User: My target is a glutaredoxin-like protein from Actinomycetes: MADSQASTSPQSSDRQAIEVYWRPGCPFCRRLMRALRGSGLTLREVNIWEDAEAAARVRSVADGNETVPTVFIGDRALVNPSSRQVFAAIGHQPPPRLWDRLRGR
The starting design is a 78-residue minibinder: QEFEEEFLEDFRESLEEEQLEEMYEELGFDPRREEPSRREIAIDYIRYYRYQIRRGYPRYFNENERRFYRYVVRRYLQ

Folding the sequences together gives this model.
């Protein structure tokens, strides 16, 4: 049973590959992953010290540095993002504050 | 303070057992110490940071980590 509709029908946030590249000893990596998991997102967490290709992938988007955390959403890369920047990139919006609603945002 | 404590705990918790063994031997600290003081964890972070710099990657850390490193050095080594 090939479910072609399943590959295109599920909501974008449920089907987006969200990968957080991190390293041991990185506190901001841990904070970001905690915030993203706390919002119900499913993450693939990639330790770049255990995966040379992952480290190279980070270097390819971070000016040759192994800057972490780095988040990939498919092929889009966010280097050292806040959780808010990640949410905005995937279209996941926390409940808007009243002010935000009045501004049409 | 609360942010500092949370950051240092996150540092300690982000270390994996295999990396701990290598870093313990290389750095002379034991992050598996039960109930380390905040100062002890901060010193471990300073040693970790300097170790990574010596490996030739001064751009290895993000801006927030570099800022925090300077803060803990000033607080605990000055």
């Amino acid at each position: 049973m090939a479910d072609s509709q399943a590959s295109t029908s599920p909501q974008s946030s449920d089907r987006q590959a969200i990968e957080v590249y991190w390293r041991p000893g990185c506190p901001f990596c841990r904070r970001l992953m905690r915030a993203l998991r706390g919002s119900g997102l499913t993450l693939r967490e990639v330790n770049i010290w255990e995966d040379a290709e992952a480290a190279a992938r980070v270097r390819s988007v971070a000016d040759g540095n192994e800057t972490v955390p780095t988040v990939f959403i498919g092929d889009r890369a966010l280097v050292n993002p806040s959780s808010r920047q990640v949410f905005a990139a995937i279209g996941h919006q926390p409940p808007p504050r009243l002010w935000d609603r009045l501004r049409g945002r | 303070q609360e942010f500092e404590e949370e950051f240092l705990e996150d540092f300690r918790e982000s270390l994996e057992e295999e990396q701990l063994e290598e870093m313990y031997e290389e750095l002379g600290f034991d992050p598996r110490r039960e109930e380390p003081s905040r100062r002890e964890i901060a010193i471990d972070y300073i040693r970790y940071y300097r170790y990574q710099i010596r490996r030739g990657y001064p751009r290895y850390f993000n801006e927030n980590e570099r800022r925090f490193y300077r803060y803990v050095v000033r607080r605990y080594l000055q």
How does it sit?

Model: All structures and binding effects here are computed, not measured in a laboratory. The binder's first helix lies across target G25, P27 and F28, while its E6, D10 and E13 form salt bridges with target R31, R34 and R30, respectively. Binder Y48 and E65 hold target R23, and the binder's loop at 59–62 runs along target N65, E66 and V68.

User: What does L15→R do to the binder?

Model: It is predicted to be very harmful. Binder L15, in the loop after the first helix, rests against target P24, whereas the variant has no reliable pose. A positive charge may be unwelcome near the target's arginines, so leucine stays.

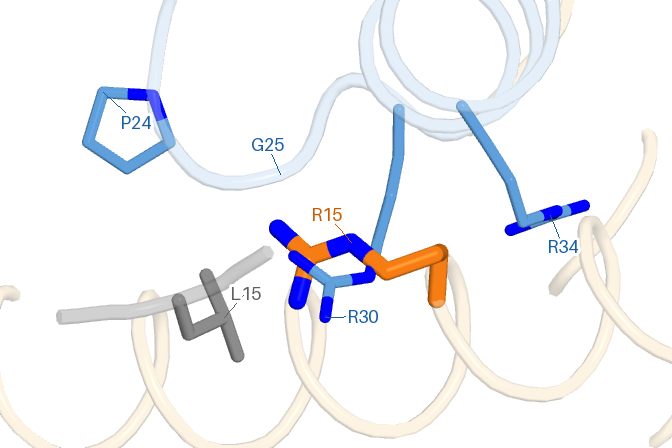
L15→R overlaid on the earlier pose near target P24, G25, R30 and R34, with the old side chain gray, the new one orange and target residues blue. Dashes in these pictures mark polar contacts in a single prediction; the discussion ignores those that don't recur across predictions.

User: How about E13→L/L15→Y/Y48→N?

Model: Predicted affinity decreases sharply, and the set is dropped. Binder E13 pairs with target R30 and binder L15 meets target P24, while Y48, in the third helix, hydrogen-bonds to target R23 and the P24 backbone and leans on W49. The variant cannot be placed with confidence. Asparagine is probably too short to do tyrosine's job, but no substitution is isolated.

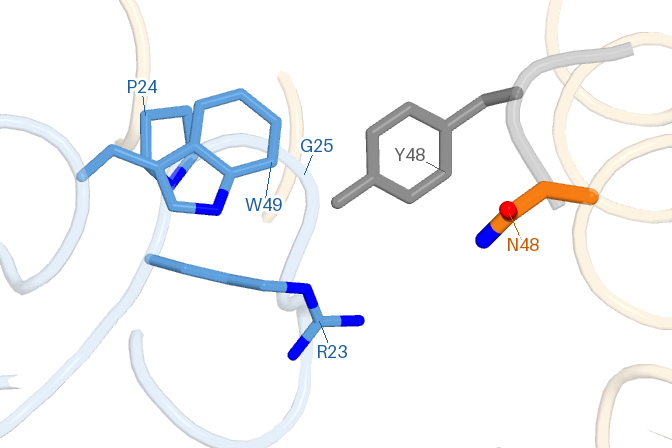
Y48→N overlaid on the earlier pose, with target R23, P24, G25 and W49.

User: And E16→D/Y60→F/N62→S?

Model: This scores below the start, which remains the working design. In the binder's loops, E16 touches target W22, Y60 lies against target R23 and E66, and N62 hydrogen-bonds to the target's V68 backbone. The new pose is uncertain, so losing that bond is only one possible cause.

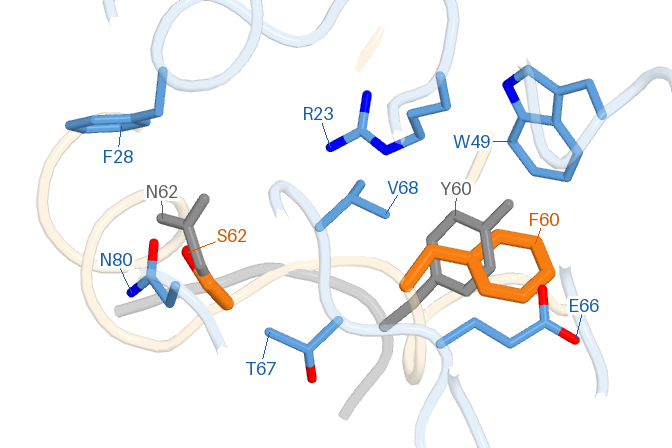
Y60→F/N62→S with target R23, E66, V68 and N80.

User: What happens with E13→D?

Model: It is predicted to be harmless, with no gain, so E13 stays. The shorter aspartate still touches target R30 but loses the salt bridge, suggesting that this particular bridge is dispensable.

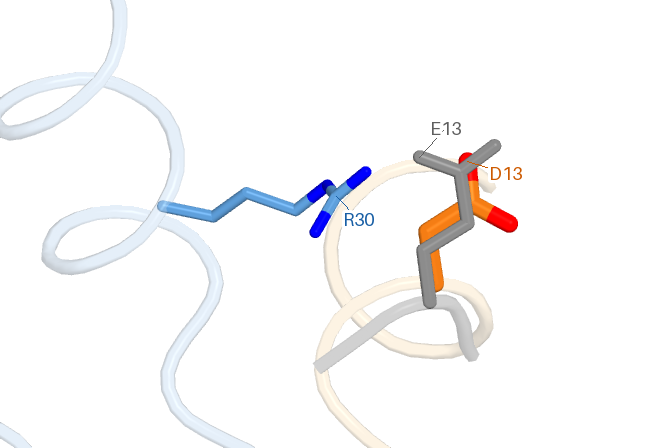
E13→D beside target R30.

User: What about F7→L?

Model: The predicted effect is positive, and this becomes the working design. Leucine touches target P27 and F28 from the first helix, just as phenylalanine does. Elsewhere, binder E17 gains a salt bridge with target R30, while binder S14 and Q19 lose target G25 and W49, respectively. The smaller side chain may let the helix settle differently, though the contacts offer no clear explanation.

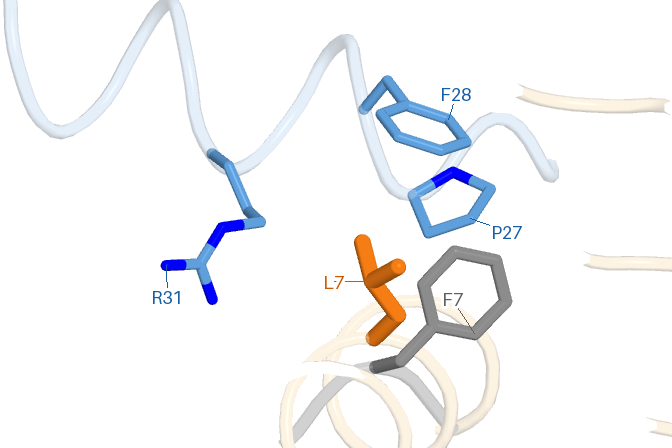
F7→L with target P27, F28 and R31.

User: Suppose the next step is F3→Y/Q19→V.

Model: That pair scores far below the working design and is discarded. Binder F3 lies against target F28 and R31, and binder Q19 touches target P24. With no dependable pose for the variant, the cause is unclear, although branched valine might distort the loop.

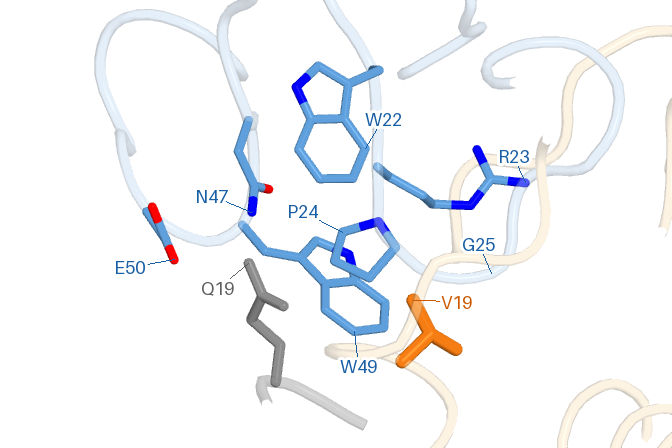
Q19→V overlaid on the earlier pose near target W22, P24 and W49.

User: How does Y57→R/Y60→S fare?

Model: It is predicted to strengthen binding, and both loop substitutions are kept. Binder Y57 has no steady contact, but arginine reaches target W49. Serine at 60 keeps tyrosine's contact with target E66 and adds hydrogen bonds to target R23 through backbone and side chain. Binder S14 also gains bonds to the target's G25 and C26 backbone, though binder E17 loses its salt bridge. A small polar residue may let the loop sit closer, but the credit cannot be divided.

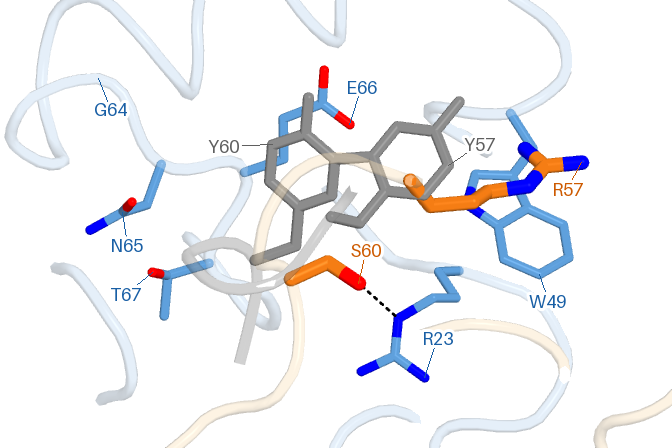
Y57→R/Y60→S with target R23, W49 and E66.

User: And D10→S/E13→K?

Model: The predicted effect is strongly negative, so both acids stay. Binder D10 forms salt bridges with target R31 and R34, and binder E13 with target R30. The variant finds no convincing pose, plausibly because it removes two negative charges and points a positive one at these arginines.

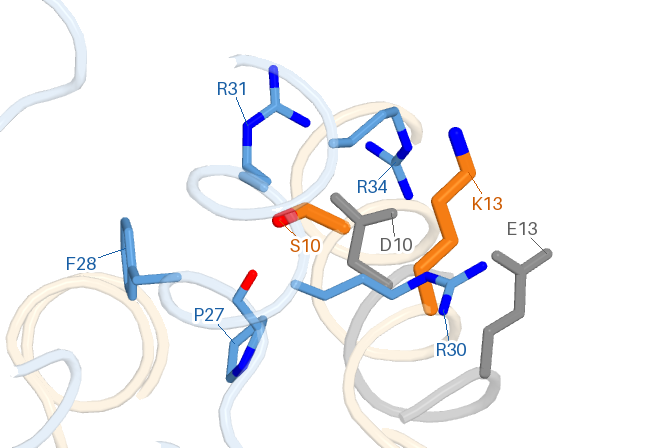
D10→S/E13→K overlaid on the earlier pose, with target R30, R31 and R34.

User: What does R59→S do in the binder's loop?

Model: Predicted affinity increases, and serine joins the working design. Arginine hydrogen-bonds to target N65 and pairs backbone to backbone with target E66. Serine gives up N65 but extends the backbone pairing to target T67. This suggests that main-chain fit matters more here than a long side chain.

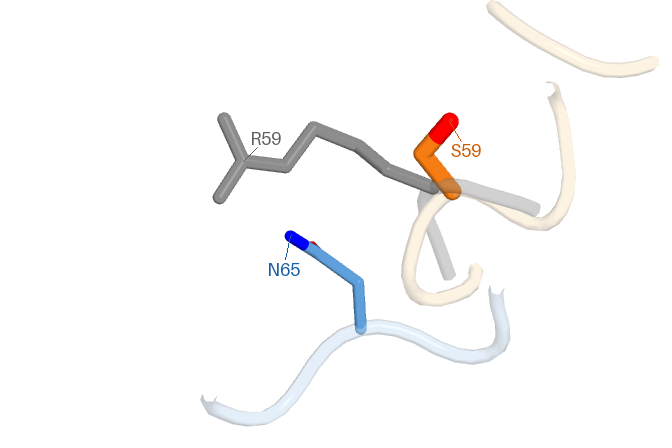
R59→S beside target N65.

User: How about F3→Y/R50→E?

Model: Predicted affinity is essentially unchanged, and neither is adopted. Either aromatic ring at binder position 3 rests on target R31, and position 50, in the third helix, has no lasting target contact with either charge. Binder S14 loses its backbone-to-backbone bond with target G25 at no apparent net cost.

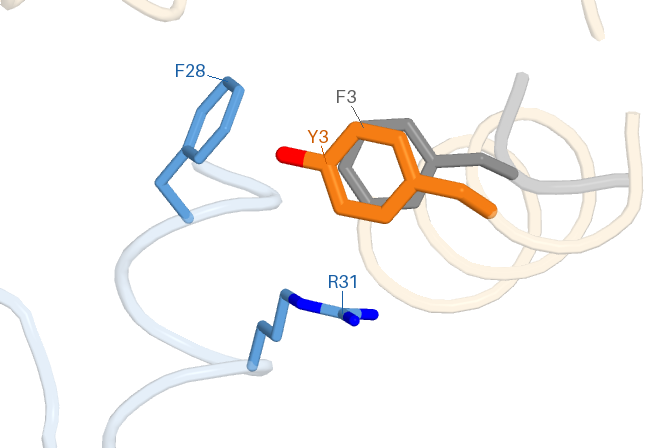
F3→Y with target F28 and R31.

User: And E21→R/R50→E/Y71→S?

Model: These score level with the working design, which stays as it is. None of these helical binder positions steadily touches the target before or after, which probably explains the indifference.

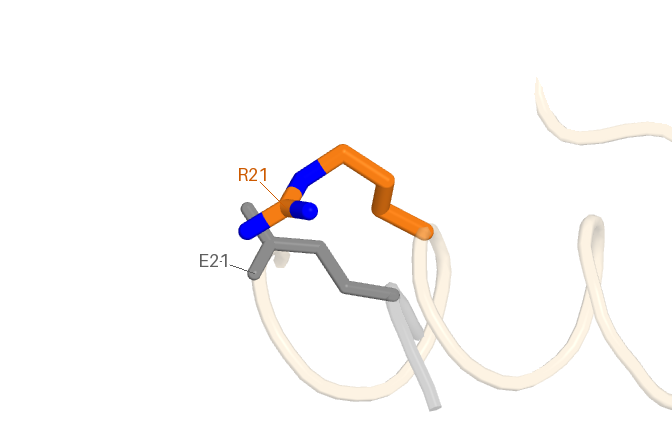
E21→R, with no target residue near enough to draw.

User: What comes of S14→D/S59→Q?

Model: The pair is predicted to weaken binding greatly, so both serines remain. Binder S14 hydrogen-bonds to the target backbone at G25 and C26, and binder S59 to that at E66 and T67. No trustworthy pose emerges for the variant. Aspartate cannot donate a hydrogen bond as serine's hydroxyl does, and glutamine may disturb the loop, so either could contribute.

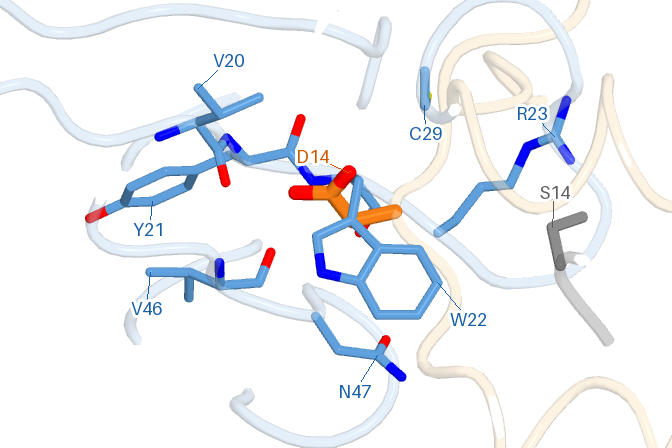
S14→D overlaid on the earlier pose, with target W22, R23 and C29.

User: What about F3→Y/E16→P/E63→R?

Model: Together they are predicted to be helpful, and all are carried forward. Binder E16 touches target W22 and P24 and bonds to N47, but sits near the target's like-charged E50. Proline keeps only the P24 contact. Binder E18 also leaves the vicinity of E50, and binder L20 and M23 settle onto target W49 as binder R57 leaves it. Binder position 3 still meets target R31, and 63 still only grazes target N80. Less repulsion and a stiffer loop are plausible reasons, though proline is not tested alone.

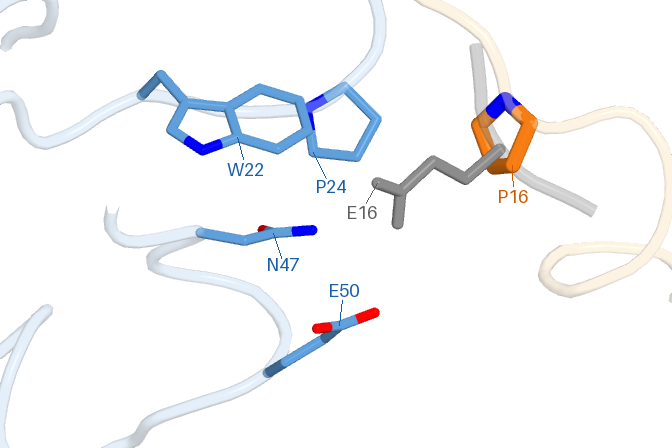
E16→P with target W22, P24, N47 and E50.

User: How does D10→L/E13→R compare?

Model: It scores far below the working design and is set aside. Binder D10 now pairs with target R30, R31 and R34, and binder E13 with R30. The variant's placement is unreliable. As with D10→S/E13→K, the likely trouble is that attraction to the arginines gives way to repulsion.

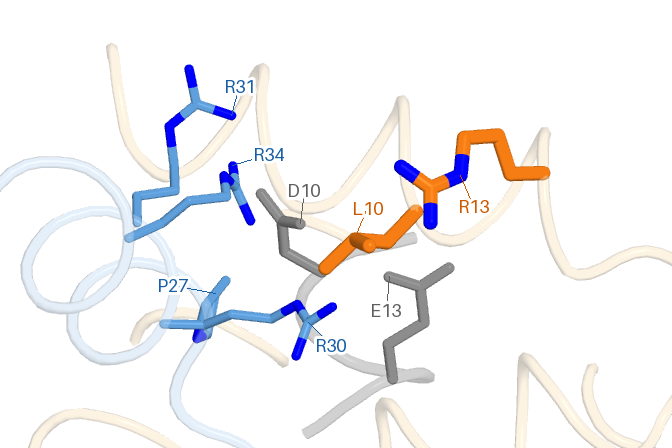
D10→L/E13→R overlaid on the earlier pose, with target P27, R30, R31 and R34.

User: And L7→Q/F11→Y/N62→D?

Model: Predicted affinity decreases steeply, and none is kept. Binder Q7 still touches target F28, and Y11 target G25 and P27, but both bring polar groups to a nonpolar patch. Binder D62 loses asparagine's bond to the target's V68 backbone and only brushes T67 and N80. Binder D10 also loses its bridges to target R30 and R31, and new contacts from binder R57 and S60 to target W49 apparently do not compensate. No single substitution can be blamed.

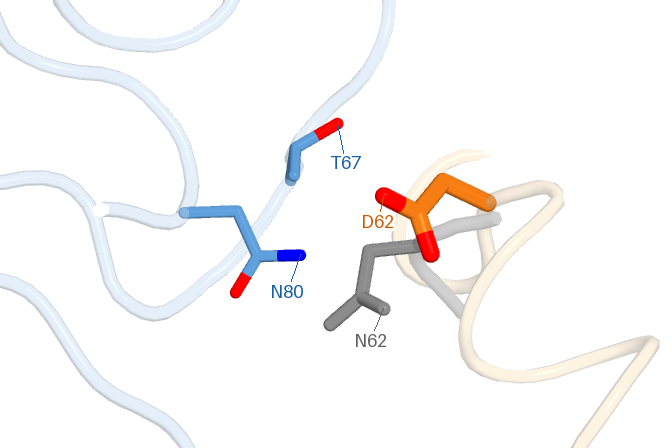
N62→D with target T67 and N80, the old binder overlaid on the new pose.

User: What does L20→F/M23→T/F61→Q do?

Model: This step is predicted to be severely harmful, and the working design stands. Binder L20 touches target P24 and W49, binder M23 also meets W49, and binder F61 lies against target R23. The variant has no well-defined pose. Extra bulk at 20, or lost hydrophobic surface at 23 and 61, could spoil the fit.

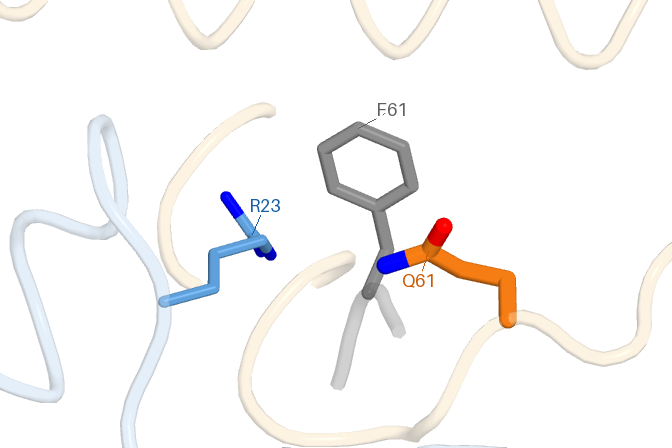
F61→Q overlaid on the earlier pose beside target R23.

User: Which design is best overall?

Model: The one carrying F3→Y/F7→L/E16→P/Y57→R/R59→S/Y60→S/E63→R scores far above the start, with a confidently predicted interface.
Its sequence is: QEYEEELLEDFRESLPEEQLEEMYEELGFDPRREEPSRREIAIDYIRYYRYQIRRGRPSSFNRNERRFYRYVVRRYLQ

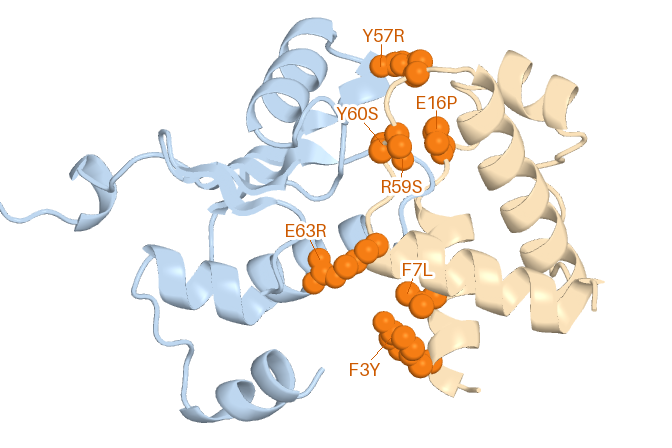
The whole final complex, with the target pale blue, the binder pale orange and side chains that differ from the start as orange spheres.

User: So what does this target want from a binder?

Model: The predictions favor a first helix with acids facing target R30, R31 and R34. Binder D10 is central, while 13 accepts either acid. Against target G25 to F28, they favor nonpolar L7 and F11, plus a small hydrogen-bond donor, S14.

Around target P24 and W49, the preferred binder residues are nonpolar L15, P16, L20 and M23, together with Y48, which joins F61 and E65 in holding target R23. Small serines at binder 59 and 60 and the amide of N62 suit hydrogen bonding to the target backbone from E66 to V68.

The predictions argue against positive charge at binder 13 or 15, stripping the first helix's acids, and placing acids at 14, at 62 or near target E50. Many of these preferences come from grouped substitutions, so they are firmer for each patch than for any one residue.